Scientist: The target is a SiaC family regulatory phosphoprotein domain-containing protein from unclassified Bacteroidota: MEKIIINNQSGDTPKITLDKEANVFEICGKSFPENAVEFYSPVIKWINEYAQSPNPETIFTINLDYFNSSSSKKIFEILMKLEQITTTGGNILVKWYYDENDDVMFTRSKDIQDVLDIPIEFIKKTKPK

The starting binder is a nanobody: QVQLVESGGGSVQPGESLRLSCQASGRSVSNMEMAWYRQAPGKQRELVARIFRSGRTVYGDSAWGRFTISRDNTRNTVYLQMTSLNVEDTAVYYCNGVPYGDISEDEPPFYWGRGTQVTVSS

Folding the sequences together gives this model.
Amino acid sequence: MEKIIINNQSGDTPKITLDKEANVFEICGKSFPENAVEFYSPVIKWINEYAQSPNPETIFTINLDYFNSSSSKKIFEILMKLEQITTTGGNILVKWYYDENDDVMFTRSKDIQDVLDIPIEFIKKTKPK
Amino acid sequence: QVQLVESGGGSVQPGESLRLSCQASGRSVSNMEMAWYRQAPGKQRELVARIFRSGRTVYGDSAWGRFTISRDNTRNTVYLQMTSLNVEDTAVYYCNGVPYGDISEDEPPFYWGRGTQVTVSS
């Protein structure tokens, strides 16, 4: 399947890499697009197709400095699609990076873990000296 | 450091039953997603059964209705009860674990046992 690469040119949408052949799955940066449904629609479609015939081991990285509430709903939809991998025979781990001073983002990620049967590793980002 | 050790494999005749065990050390099986996979000669490794932290289970197509995965937190062990075995069940069976929560940067994301051989032949 064709890979998706979305570059963060304006700073209001994240960089997204979805590459089955390279086994790279990343959402990085900041997410407050004008239309989250429109921005994430091709990403969610890709992930839904991938989850039907996934690689044997998938590590999906979420490294967002900020995302608004409409993006939060789309991230949850993405994680629901990734959960399907556990039923199609693949292994999945989500690596969720969070700022040590951002309690709201950490709380949201923990709430998601309580609802979904998907392993999430929470990785604290420390600021450079 | 997590280690997964399978046991209980062996040779059986068609129609018989067998129970596999996966003893874990280094982390509780209740804080991992645990699974059994198998690989027959010349075939790709396939999911047999998975048990989530929640206790929910998922079965691969080949295991449906015949195999049962279970977890014993006291013994830190995951089991695969296999019934109505047939020749197509001949494979090496592997225990697999994916940790939840705080994982050290030096830990691998996916743990595998060495496998235990199951042979079904008349």

How does it sit?

Colleague: All structures and outcomes here are computational estimates, with nothing measured. Numbering is sequential along each chain, not an antibody scheme.

In the binder's CDR2, Arg50 hydrogen-bonds to target Asn91 and the backbone of Thr86 and Gly90, while binder Phe52, Ser54 and Arg56 surround target Asp117. In CDR3, Val98 and Tyr100 rest against target Pro119, and binder Gly101 pairs backbone to backbone with target Ile120. Binder Phe110 covers target strand residues including Ile59 and Leu93. This design is our first reference.

Scientist: What does S54W/G101L do?

Colleague: The modelled interface deteriorates sharply. Binder Ser54 and Gly101 normally hydrogen-bond to target Asp117 and Ile120, but the mutant cannot be placed reliably. Either bulky replacement might obstruct the fit.

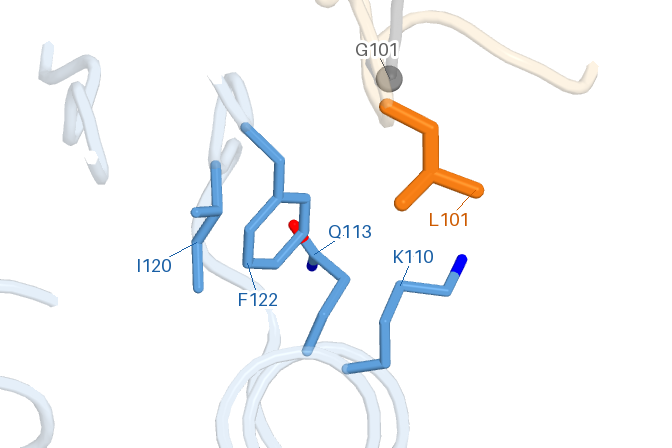
G101L beside target Lys110, Gln113, Ile120 and Phe122, with the old side chain gray, the new orange and target residues blue. Each close-up shows one of several predicted models, with close polar atoms joined by dashes; the text follows the consensus of the predictions, so the two can differ.

Scientist: And R53V/Y100H?

Colleague: Predicted affinity falls. Both binder positions lose touch with target Gln113, although histidine still meets target Pro119. The shorter side chains probably cover less of this surface.

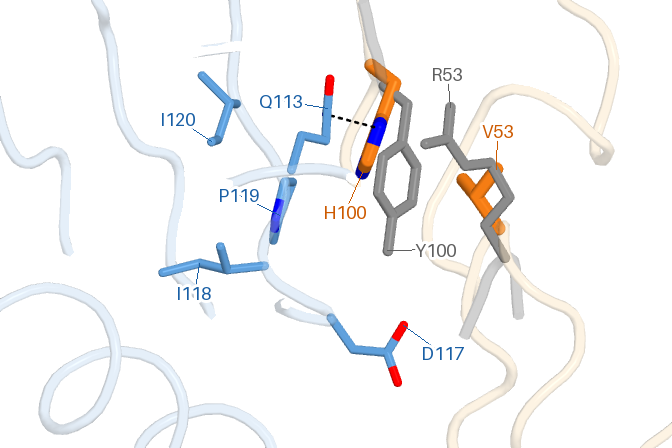
R53V/Y100H near target Gln113, Asp117 and Pro119.

Scientist: What about D102V/E105R?

Colleague: The modelled interface improves, making this the reference. Neither original acid has a steady partner. Binder Val102 now grazes target Phe122, binder Arg105 stays free, and binder Arg53 gains a salt bridge to target Asp114. Shedding negative charge may suit this acidic stretch of target, though neither substitution is isolated.

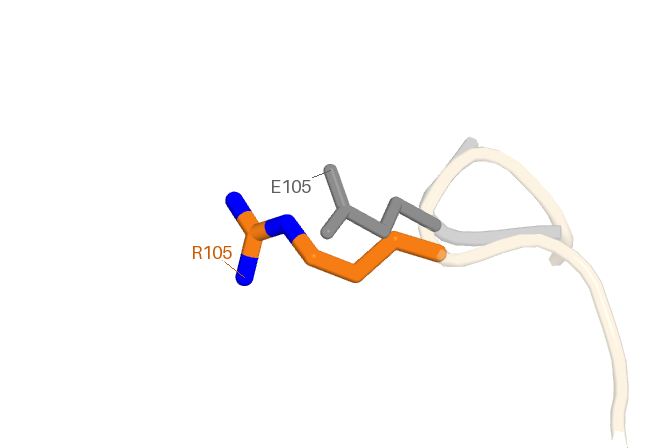
E105R, with no target residue close enough to draw.

Scientist: How does R53K/G101D fare?

Colleague: It is predicted to weaken binding greatly. Lysine keeps the charge but loses arginine's bonds to target Gln113 and Asp114. Binder Asp101 forms a salt bridge with target Lys110 while giving up the backbone bond to target Ile120, apparently a poor exchange.

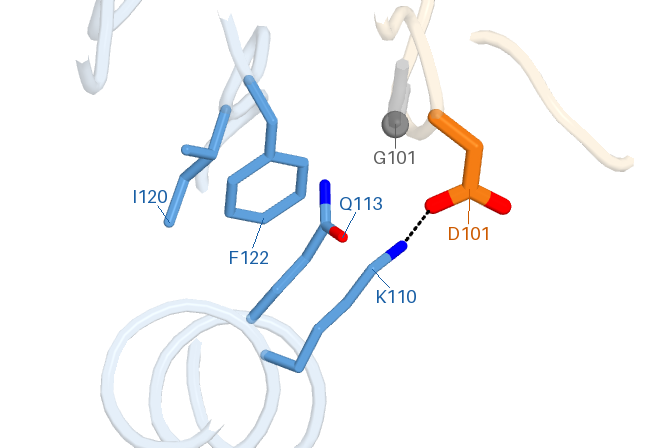
G101D among target Lys110, Gln113, Ile120 and Phe122.

Scientist: What happens with R56L/V98S?

Colleague: Predicted affinity falls steeply, and no dependable arrangement emerges. Leucine cannot reproduce binder Arg56's salt bridge to target Asp117, and polar serine seems a poor replacement for valine against hydrophobic target Leu93 and Pro119.

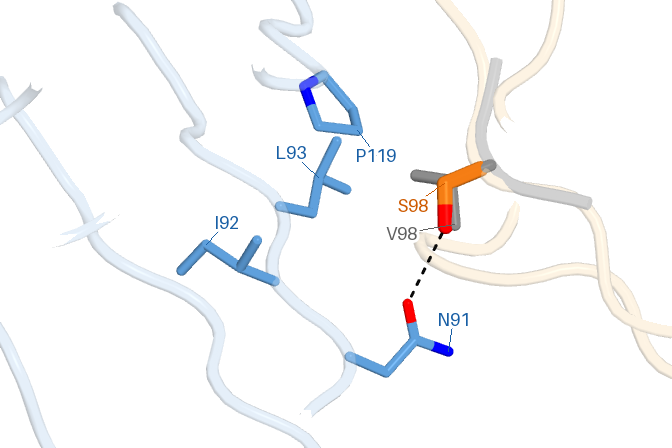
V98S beside target Asn91, Leu93 and Pro119.

Scientist: And N96E/F110Y?

Colleague: It is far inferior by the score, with its placement uncertain. In the reference, binder Asn96 hydrogen-bonds to target Asn91, and binder Phe110 spans target Glu57 through to Leu93 on a neighbouring strand. An added charge or a buried hydroxyl could disturb that patch.

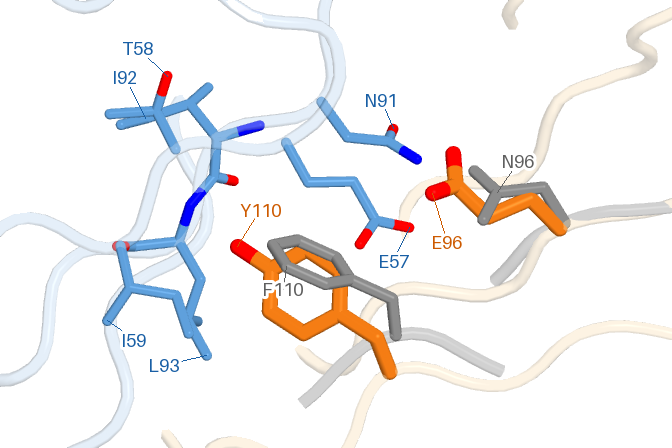
N96E/F110Y laid onto the earlier design's pose, near target Glu57, Ile59, Asn91 and Leu93.

Scientist: What comes of R53S/G101H?

Colleague: The modelled interaction gets much weaker, leaving no trustworthy contacts to inspect. Serine is probably too short to replace arginine at target Gln113 and Asp114, while histidine may crowd the backbone pairing with target Ile120.

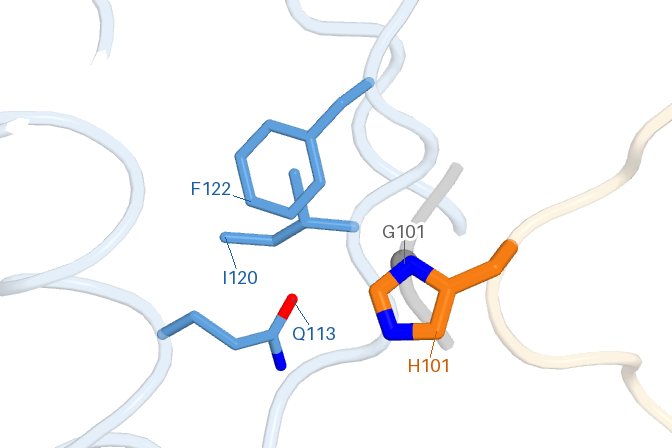
G101H beside target Gln113, Ile120 and Phe122.

Scientist: How about V98P/P99L?

Colleague: The modelled interface deteriorates badly. Binder Pro98 keeps target Pro119 but loses Leu93, and binder Leu99, like its predecessor, only skims the target. Binder Tyr100, Gly101 and Phe110 also lose their respective contacts with target Gln113, Ile120 and Ile59, suggesting that moving the rigid proline reshapes CDR3.

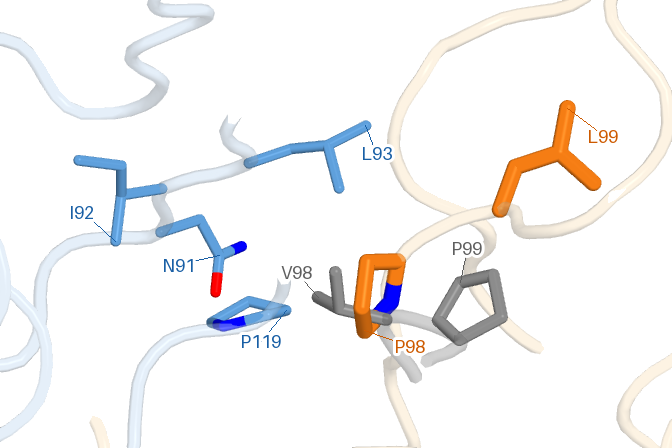
V98P/P99L near target Asn91, Leu93 and Pro119.

Scientist: And V58N/G101L?

Colleague: Predicted affinity falls a long way, and the binder's position is unresolved. Asparagine puts a polar group where valine leans on target Thr87, and leucine adds bulk where glycine approaches target Ile120. Either could be responsible.

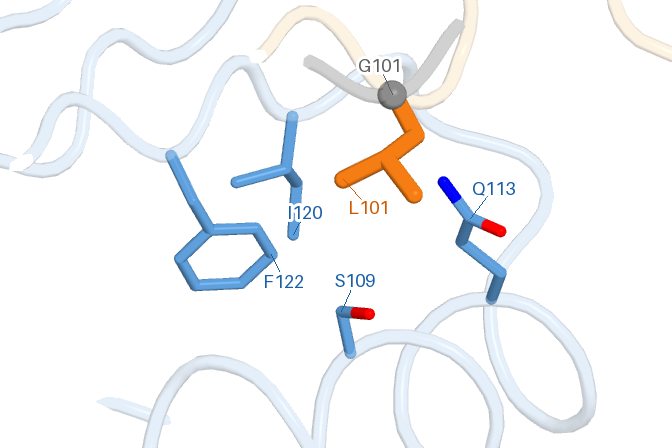
G101L near target Ser109, Gln113, Ile120 and Phe122.

Scientist: What does R50L/R56P do?

Colleague: It is predicted to weaken binding severely, with no convincing complex. The new side chains cannot supply binder Arg50's hydrogen bonds to target Thr86, Gly90 and Asn91, or binder Arg56's charge pairing with target Asp117.

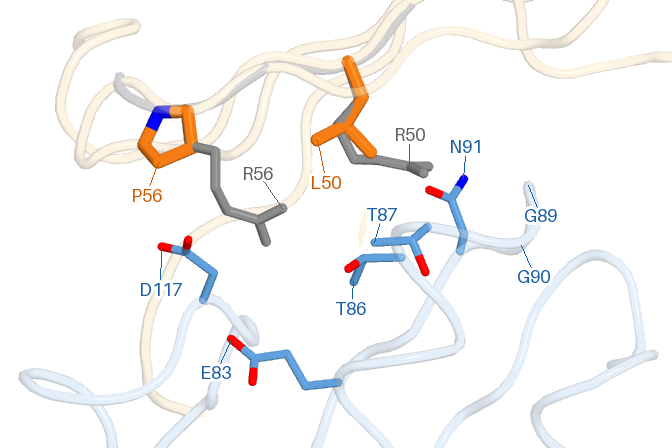
R50L/R56P laid onto the earlier design's pose, near target Thr86, Gly90, Asn91 and Asp117.

Scientist: And R50G/V98P?

Colleague: This mutant is far inferior by the score and has no reliable placement. Glycine removes the side chain reaching the target backbone at Thr86 and Gly90, while proline may distort the fit against target Leu93 and Pro119.

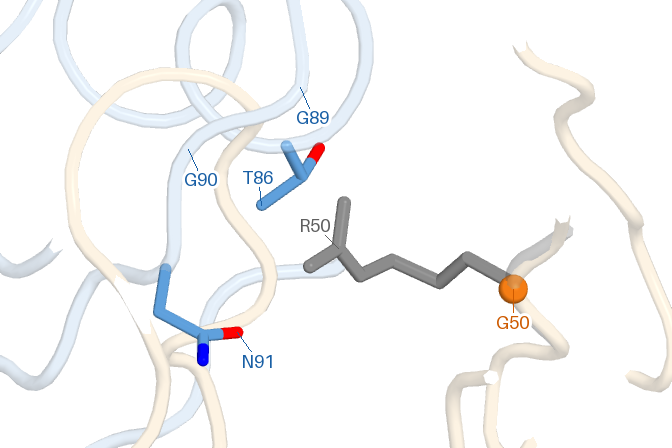
R50G laid onto the earlier design's pose, beside target Thr86, Gly89, Gly90 and Asn91.

Scientist: What about V98M/F110W?

Colleague: The modelled interaction gets weaker. Methionine reaches target Thr86, Asn91 and Ile92 but leaves Leu93; tryptophan hydrogen-bonds to target Glu57 but leaves Ile59. Despite gains elsewhere, binder Tyr37 and Arg50 lose bonds to target Asn91 and Gly90, respectively. The larger residues seem to displace useful contacts as they make new ones.

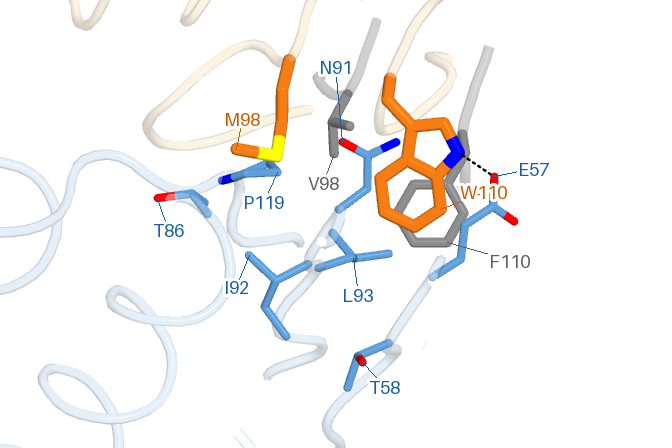
V98M/F110W among target Glu57, Thr86, Asn91, Leu93 and Pro119.

Scientist: How does F52L/F110Y compare?

Colleague: Predicted affinity falls sharply, and the geometry is uncertain. Leucine removes the flat ring lying against target Thr86 and Asp117, while tyrosine's hydroxyl may fit poorly near target Ile59 and Leu93. Their effects cannot be separated.

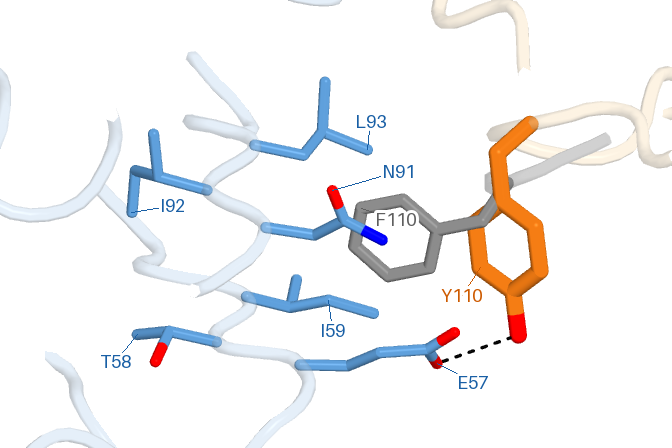
F110Y beside target Glu57, Ile59, Asn91 and Leu93.

Scientist: And E33V/P109G?

Colleague: Predicted affinity rises, so this becomes the reference. Valine keeps glutamate's contact with target Pro119, plausibly suiting that nonpolar ring better. Glycine trades proline's contact with target Ile59 for a light touch on Leu93, and may let the loop settle. Binder Tyr100 gains a bond to target Asp117's backbone, although binder Tyr37 loses its bond to target Asn91.

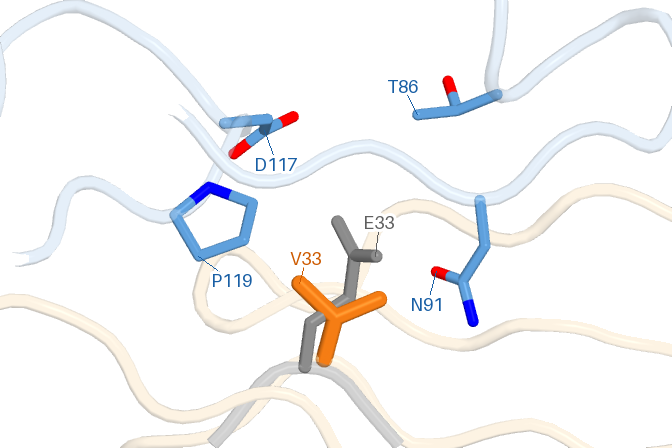
E33V near target Thr86, Asn91, Asp117 and Pro119.

Scientist: What happens with S54M/V58E?

Colleague: The modelled interface deteriorates greatly. Methionine loses serine's hydrogen bond to target Asp117 and finds no lasting partner. Glutamate retains the contact with target Thr87 and adds a bond to Thr86, but that apparently cannot compensate, and its charge may carry its own cost.

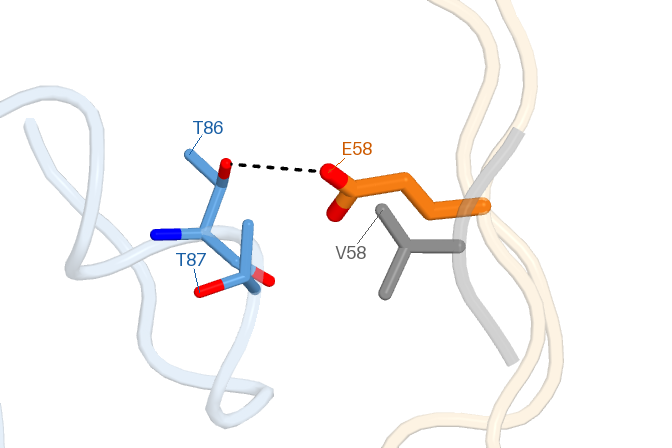
V58E beside target Thr86 and Thr87.

Scientist: What about V102D/G109P?

Colleague: It is predicted to weaken binding substantially, and no clear arrangement results. In the reference, binder Val102 lies against target Glu121 and pairs with Phe122's backbone, so aspartate could meet charge repulsion. Proline may restrict the loop near target Leu93. Both restore starting residues, suggesting that their effects depend on the surrounding sequence.

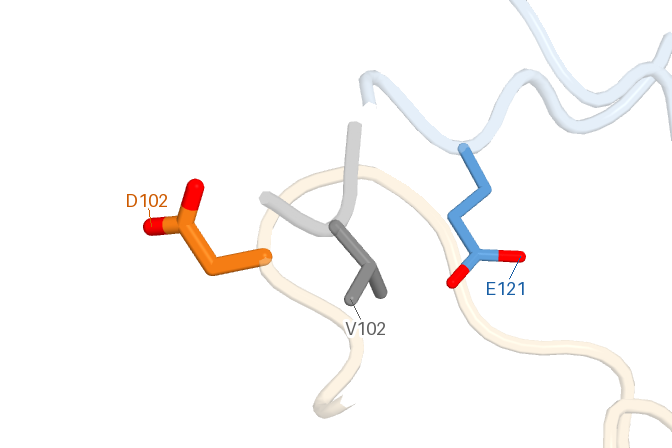
V102D beside target Glu121.

Scientist: And R53S/G101Q?

Colleague: The modelled interaction gets far weaker. Both positions lose hydrogen bonds to target Gln113, and binder Tyr100 loses its bond to target Asp117. Glutamine preserves the backbone pairing with target Ile120, so that bond alone appears insufficient.

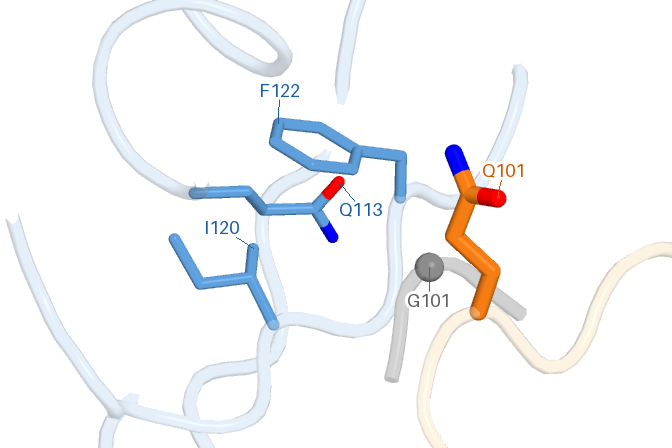
G101Q near target Gln113, Ile120 and Phe122.

Scientist: What does S54R/V102M do?

Colleague: It is superior by the score and becomes the reference. Where serine hydrogen-bonds to target Asp117, arginine forms a salt bridge and also reaches the target backbone at Asp114 and Val115. Methionine exchanges valine's contacts for a berth against target Tyr98, Phe106 and Phe122, aromatics that should suit its flexible, nonpolar chain. Binder Tyr100 gains contact with target Ile120 but loses its bond to Asp117. Either substitution could drive the gain.

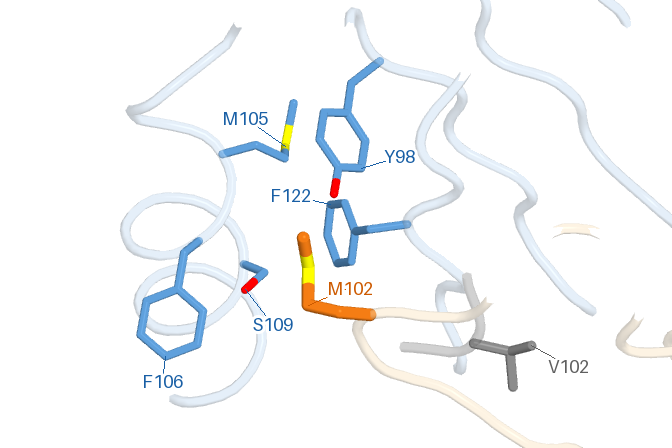
V102M, with the old binder laid onto the new pose, near target Tyr98, Phe106 and Phe122.

Scientist: Which design is best overall?

Colleague: The one carrying E33V/S54R/D102M/E105R/P109G, which is far superior to the start by the score and has a confidently predicted interface. Its sequence is: QVQLVESGGGSVQPGESLRLSCQASGRSVSNMVMAWYRQAPGKQRELVARIFRRGRTVYGDSAWGRFTISRDNTRNTVYLQMTSLNVEDTAVYYCNGVPYGMISRDEPGFYWGRGTQVTVSS

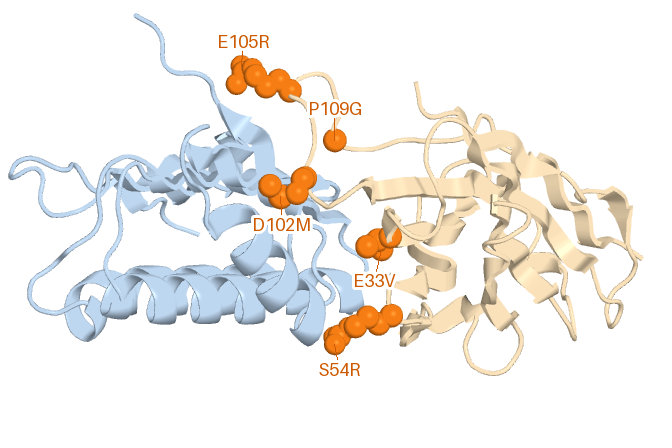
The whole final complex, target pale blue and binder pale orange, with side chains that differ from the start as orange spheres.

Scientist: So what does this target want from a binder?

Colleague: The predictions favor an arginine-rich CDR2: binder Arg54 and Arg56 pair with target Asp117, while binder Arg50 and Arg53 donate hydrogen bonds to the target backbone. They also favor compact nonpolar residues at binder positions 33, 58 and 98, rings at Phe52, Tyr100 and Phe110, and neutral Asn96 facing target Asn91. Along the target strand from Ile120 to Phe122, they favor backbone pairing through binder Gly101 and Ile103, with binder Met102 reaching the aromatic patch.

They argue against adding a side chain at binder position 101, shifting the proline to 98, enlarging Phe110, removing those arginines, or placing acids at 58, 96 or 102. Because every mutant changes a pair of residues, each single-position preference remains an inference.